Student: What surface does this nanobody cover on its target, an anti-sigma factor antagonist?

Tutor: It lies across a strand edge and the neighbouring helices and loops, where hydrophobic side chains and exposed backbone sit among charged residues. The structures and binding outcomes here are all computational estimates, and none has been measured.

Student: The target sequence is: MSFRVQREGPRVQLSGTVEHASAVAAREALVRALDGLSGEVVLELSGLESASSVSISVLLRVMAEADRRKLELRLESMPRRLFEMARVSGLDSILPIESLSG

The starting nanobody is: QVQLVESGGGLVQAGGSLRLSCAASGSFSIIYYQGWYRQAPGKQRELVATIGLFGGTNYADSVKGRFTISRDNAKNTVYLQMNSLKPEDTAVYYCRHRIKVDDLASDYWGQGTQVTVSS

Predicted structure:
């Protein structure tokens, strides 16, 4: 059970499952995917299957890193279940979510 | 219901300075990105400067060292200090913010303020 990070230009796709054991690796892979980018970066989430606080925590840390790198991070196609998890916790307001999938 | 209002534009001689302001009003939960864009006649709108939620700033190469973006969160206002102005800085300057209203983030734009730099 694993996650996958793929990048094509300024678009980064996170898919699969992020759990406690893989959270650090997922964060590091996403941060590395930001290398060399400038301007706007899209994090595409339609393939993300995990709907947990761990997944939200990883996204928040990546957003903070994107800001430190002077990037404008945009979140596309967030799965509705993950969005609802973030909303129950009040964390949806912090994430720059532009669209939902489902 | 969200409104962005720019002010501070005008006519200035080359080498001079101006400070633009953009005040945000209305009902919103969070502003993710704040910034300034400009559009000269016959040209595409281009990025000038942005500031992110955590304070990271980004500048177009053509304005680095001359322009500074800053903000006053208590007033929901972002500023663009423009020093050493050149005729090529002449444009309509727009503030743009990415703001969460309801569930999703969207772009909001001000009406624009004219900056004219005479030689």
């Amino acid at each position: 059970m694993s996650f996958r990070v793929q990048r094509e230009g300024p678009r980064v796709q996170l898919s699969g499952t992020v759990e406690h054991a893989s959270a650090v690796a997922a964060r590091e892979a996403l941060v590395r995917a930001l290398d060399g980018l400038s301007g706007e970066v899209v994090l595409e989430l339609s393939g993300l299957e995990s709907a947990s606080s761990v997944s939200i925590s990883v996204l928040l840390r990546v957003m903070a890193e994107a800001d430190r790198r002077k990037l404008e991070l945009r979140l596309e196609s967030m799965p509705r279940r993950l969005f609802e998890m973030a909303r129950v916790s009040g964390l949806d307001s912090i994430l720059p979510i532009e669209s939902l999938s489902g | 219901q969200v409104q962005l209002v720019e002010s501070g534009g005008g006519l200035v001689q080359a080498g001079g300075s101006l400070r633009l302001s953009c005040a945000a009003s209305g009902s919103f939960s969070i502003i993710y990105y704040q910034g300034w864009y400009r559009q000269a006649p016959g040209k595409q709108r281009e990025l000038v400067a942005t500031i992110g939620l955590f304070g990271g700033t980004n500048y177009a190469d053509s304005v680095k060292g001359r322009f500074t973006i800053s903000r006053d969160n208590a007033k929901n206002t972002v500023y663009l200090q423009m020093n050493s102005l050149k005729p090529e800085d002449t444009a309509v300057y727009y503030c743009r913010h990415r703001i969460k209203v309801d569930d999703l983030a969207s772009d909001y734009w001000g009406q624009g303020t004219q900056v004219t730099v005479s030689s």

Numbering runs sequentially along each chain, with no antibody scheme. The first candidate is Y33L, in CDR1. What happens?

Tutor: The binder's Y33 rests against target E72 and hydrogen-bonds to the backbone of L73. The predicted effect is strongly negative, and no reliable pose emerges. Leucine is greasy but has neither the ring nor the hydroxyl, so hydrophobicity alone seems insufficient.

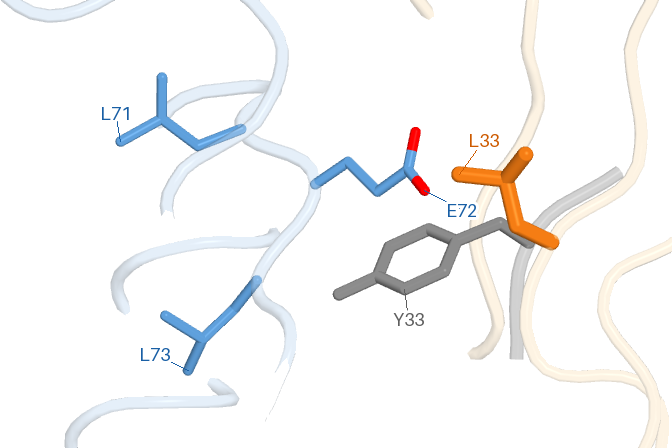
Y33L beside target L71, E72 and L73, with the old side chain gray, the new one orange and target residues blue. Only one of the repeated predictions is pictured each time, with dashes for its possible hydrogen bonds; the text follows the consensus of the predictions, so the two can differ.

Student: What about Y33T?

Tutor: It replaces the same tyrosine, and the predicted effect is negative, again with an uncertain pose. Threonine has a hydroxyl, but probably holds it too close to its own backbone to reach target L73.

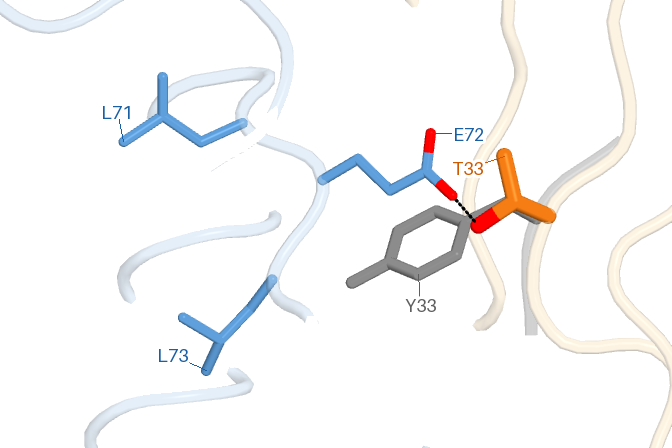
Y33T with target L71, E72 and L73.

Student: And Y33D?

Tutor: Here an acid replaces the ring lying on target E72. The predicted effect is large and negative, with no dependable pose. Aspartate is short, and its charge may also repel that glutamate.

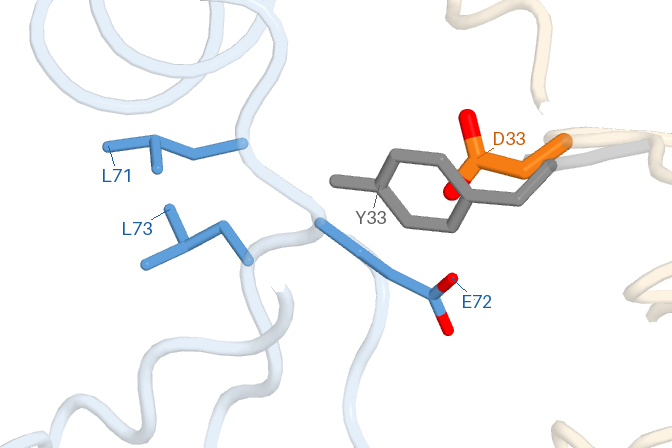
Y33D laid onto the earlier design's pose, near target L71, E72 and L73.

Student: How does K100R fare, in CDR3?

Tutor: The binder's K100 forms a salt bridge with target D92 and leans on S93. The predicted effect is positive, so this becomes the baseline. Arginine keeps both contacts, while binder R96 is no longer close to the like-charged target R74 and binder L104 leaves target E98. The guanidinium may pair better with the carboxylate, though the contacts don't settle the cause.

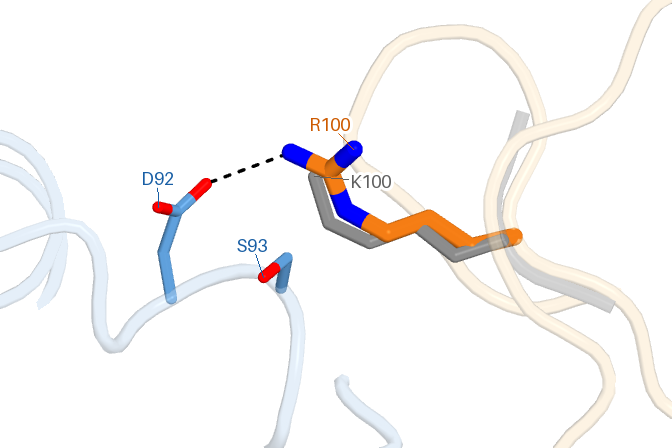
K100R with target D92 and S93.

Student: With R100 in place, what does L104R do?

Tutor: In the baseline, binder L104 sits against target I97 and L100. This substitution has a negative predicted effect. The arginine only grazes target E98, and the pose shifts: despite some new contacts elsewhere, binder Y32 loses its hold on target S93 and I94. A hydrophobic side chain probably suits this patch better than a charge.

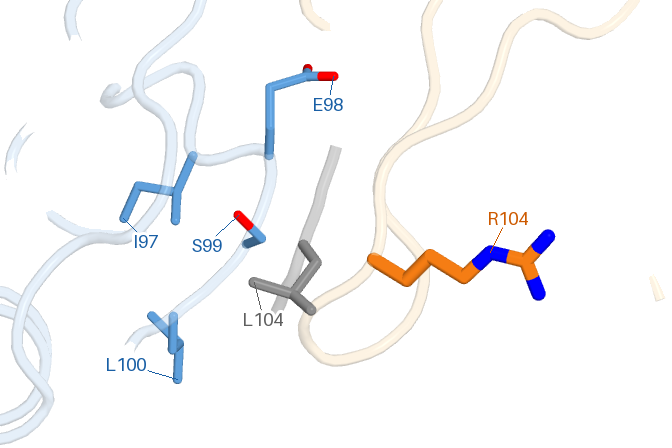
L104R with target I97, E98, S99 and L100.

Student: What if the substitution is R100G?

Tutor: That removes the side chain touching target D92 and S93. The predicted effect is sharply negative, and the binder cannot be placed with confidence. Losing the salt bridge is a likely cause, and glycine may also loosen the loop.

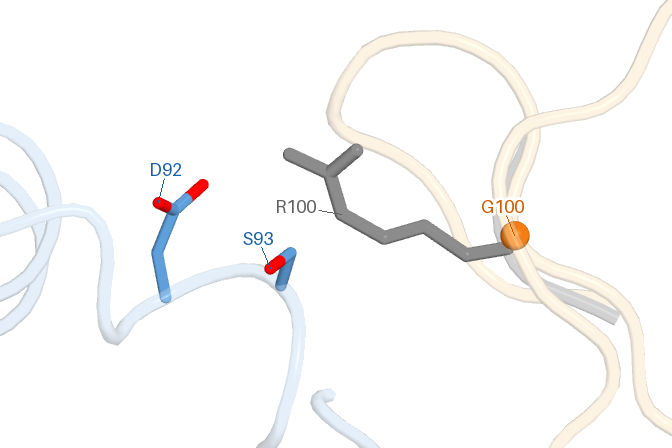
R100G laid onto the earlier design's pose, near target D92 and S93.

Student: How about I30T, in CDR1?

Tutor: The binder's I30 makes only glancing contact with target S93. The predicted effect is positive, and T30 joins R100 in the baseline. Threonine hydrogen-bonds to the backbone of S93, so a small polar group appears to make better use of this spot.

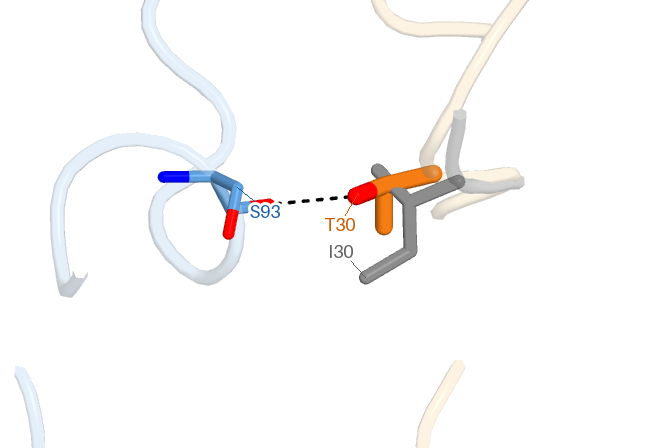
I30T beside target S93.

Student: What comes of F54K+G56A, in CDR2?

Tutor: Binder F54 lies on target M63, A64 and D67, along a helix, and the backbone of binder G56 hydrogen-bonds to D67. Together the substitutions have a strongly negative predicted effect and leave no trustworthy pose. Lysine may cover the helix poorly, or alanine may strain the turn; the pair doesn't separate these possibilities.

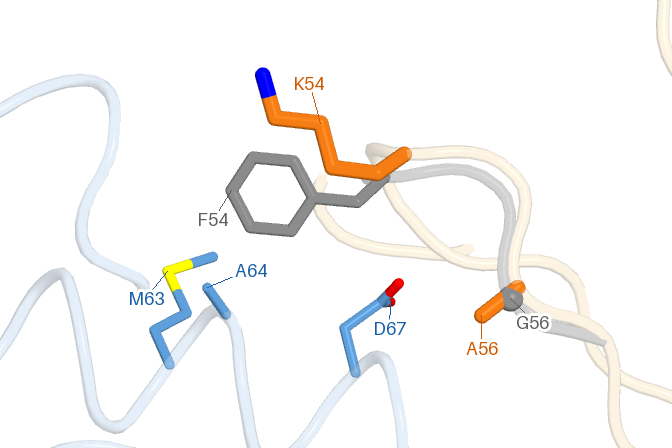
F54K+G56A laid onto the earlier design's pose, near target M63, A64 and D67.

Student: And F54H by itself?

Tutor: This changes the ring on that helix and leaves binder G56 alone. The predicted effect is again strongly negative, with the pose unresolved. Histidine is smaller and more polar, which probably makes it a poor partner for target M63 and A64.

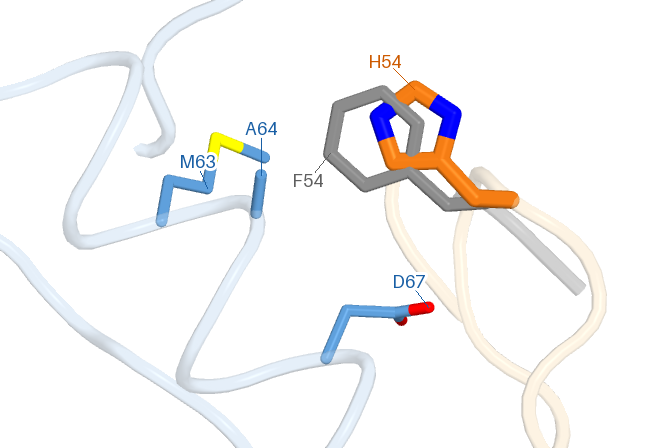
F54H laid onto the earlier design's pose, near target M63, A64 and D67.

Student: What about F54G?

Tutor: The side chain covering the helix disappears altogether. A large negative effect is predicted, and no convincing pose is found. Taken with histidine, this suggests the position needs a sizeable nonpolar surface.

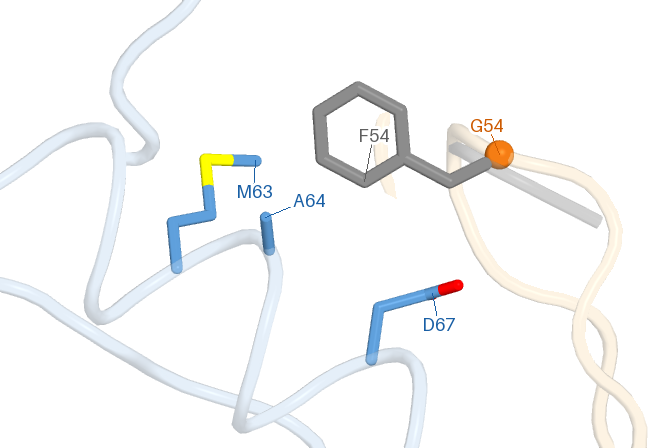
F54G laid onto the earlier design's pose, near target M63, A64 and D67.

Student: How does Y33G compare with the baseline?

Tutor: It deletes the side chain that meets target E72 and L73, and the predicted effect is negative. Glycine makes no lasting contact. Binder L53 also loses target M63, binder T57 its hydrogen bond to K70, and binder R96 its salt bridge to E40. The tyrosine may therefore help seat its neighbours, though the contacts don't explain why glycine costs less than leucine did.

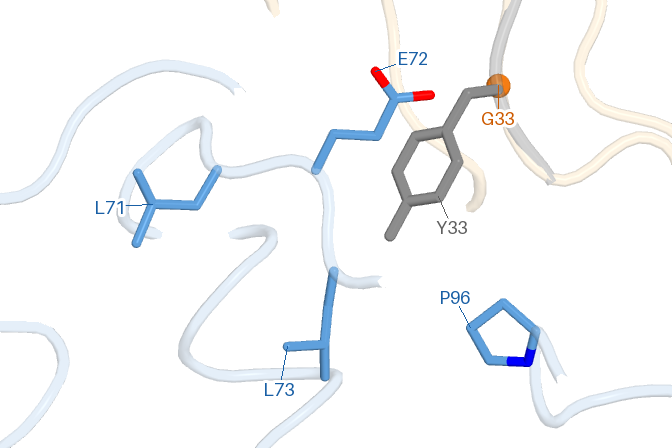
Y33G with target L71, E72, L73 and P96.

Student: And Y32I, next door?

Tutor: Binder Y32 lies against the target from S93 through P96 and hydrogen-bonds to the backbones of S93 and L95. The predicted effect is heavily negative, without a reliable pose. Isoleucine's side chain cannot form those bonds and probably covers less of that stretch.

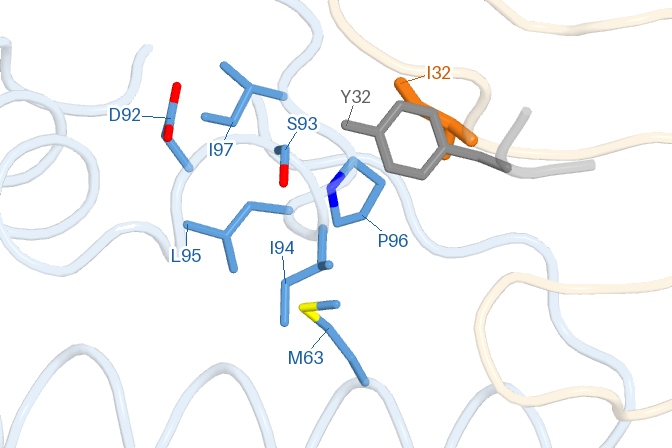
Y32I with target M63 and the stretch from D92 to I97.

Student: What does G52Y+T57W do in CDR2?

Tutor: Binder G52 scarcely reaches target D67, while binder T57 hydrogen-bonds through its backbone to K70. The predicted effect is positive, and both substitutions enter the baseline. Y52 settles against target D67, K70 and L71 and hydrogen-bonds to the K70 backbone, while W57 keeps the existing bond. The backbone bond to D67 passes from binder G56 to F54, and binder D107 no longer sits near the like-charged target E72. Filling the space beside the glycine is a plausible reason, but neither substitution appears alone, so the credit belongs to the pair.

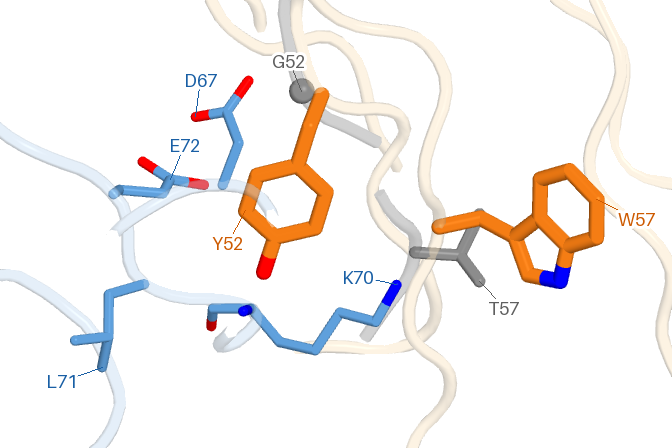
G52Y+T57W with target D67, K70, L71 and E72.

Student: On that baseline, what about Y33N?

Tutor: Y33 still touches target E72 and bonds to the L73 backbone. For asparagine, the predicted effect is negative. It keeps contact with E72 but lacks the hydrogen bond. Binder Y32 gains target M63, while binder L53 loses it and Y52 loses target L71. Tyrosine seems to offer a combination of reach, ring and hydroxyl that none of these replacements matches.

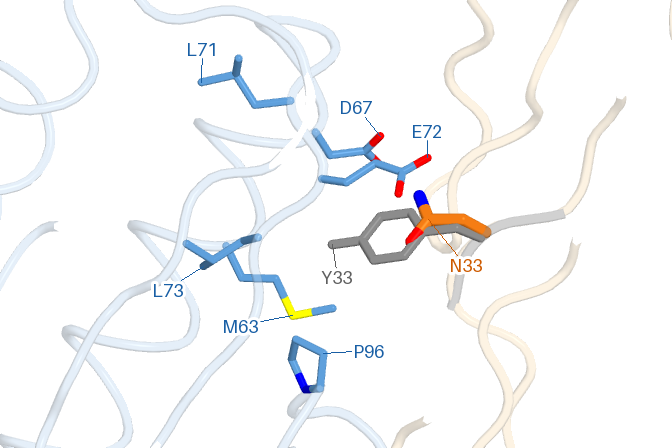
Y33N with surrounding target residues, including L71, E72 and L73.

Student: How does T30R+Y33G fare?

Tutor: Binder T30 bonds to the target's S93 backbone, and Y33 meets E72 and L73. The predicted effect is strongly negative. R30 keeps the bond and also lies against target S93 and I94, but G33 has no stable contact, and binder Y52 and W57 both lose their hydrogen bonds to target K70. Y33G was unfavorable alone on an earlier baseline, so it probably contributes; the arginine's share is unknown.

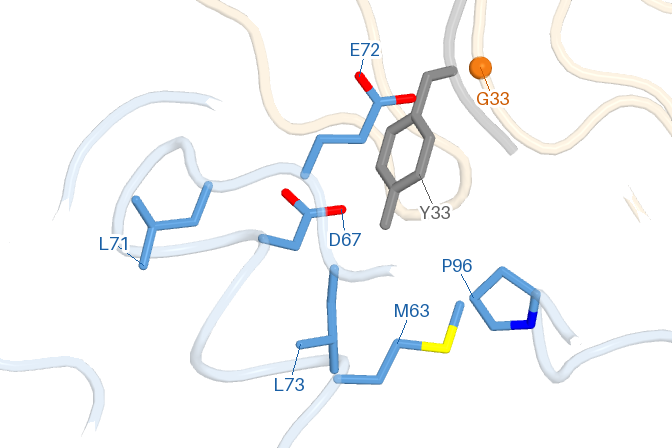
Y33G with surrounding target residues, including L71, E72 and L73.

Student: And Y32I+R100K?

Tutor: Binder Y32 spans target S93 to P96, and R100 pairs with D92 and touches S93. The predicted effect is negative by a wide margin. I32 retains only target P96. K100 still touches S93 and bonds to the backbones of D92 and L95, but makes no salt bridge. Each residue fared worse than its alternative in earlier comparisons, so both may contribute.

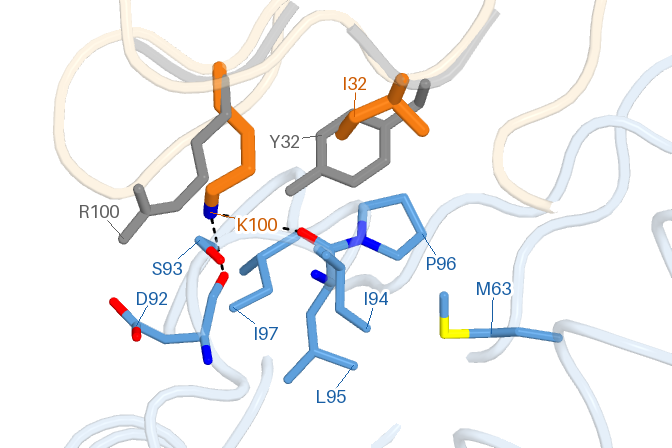
Y32I+R100K with target M63 and the stretch from D92 to I97.

Student: Which design comes out best overall?

Tutor: The one carrying I30T+G52Y+T57W+K100R. Its predicted effect relative to the start is strongly positive, and its interface is modelled with confidence. Its sequence is: QVQLVESGGGLVQAGGSLRLSCAASGSFSTIYYQGWYRQAPGKQRELVATIYLFGGWNYADSVKGRFTISRDNAKNTVYLQMNSLKPEDTAVYYCRHRIRVDDLASDYWGQGTQVTVSS

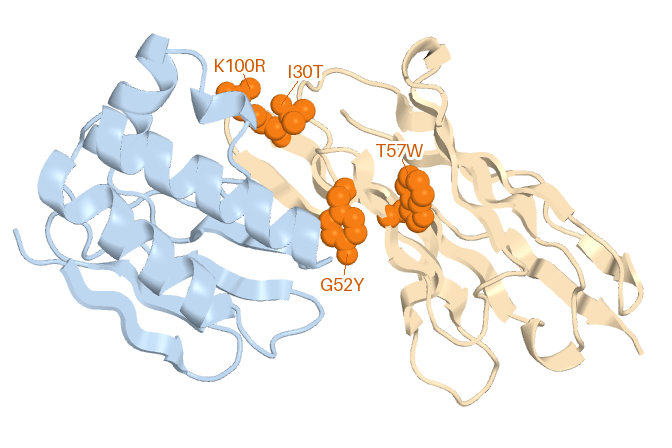
The whole final complex, with the target pale blue, the binder pale orange and side chains that differ from the start as orange spheres.

Student: So what does this target want from a binder?

Tutor: The predictions favor aromatic residues at three binder positions: Y32 on target S93 to P96, Y33 on E72 and L73, and F54 on the helix at M63 and A64. Both tyrosines also hydrogen-bond to exposed target backbone, as does the favored small, polar T30. Y52 and W57 are favored as a pair near target K70.

In CDR3, they favor arginine at 100 facing target D92 and a hydrophobic residue at 104 beside I97. The modelled interface also has salt bridges from binder R96, R98 and D103, and a backbone bond from binder A105 to target I97, though no candidate tests these. The predictions argue against shrinking the three aromatic anchors or making 54 polar, against stripping the side chain from 100, and against arginine at 104.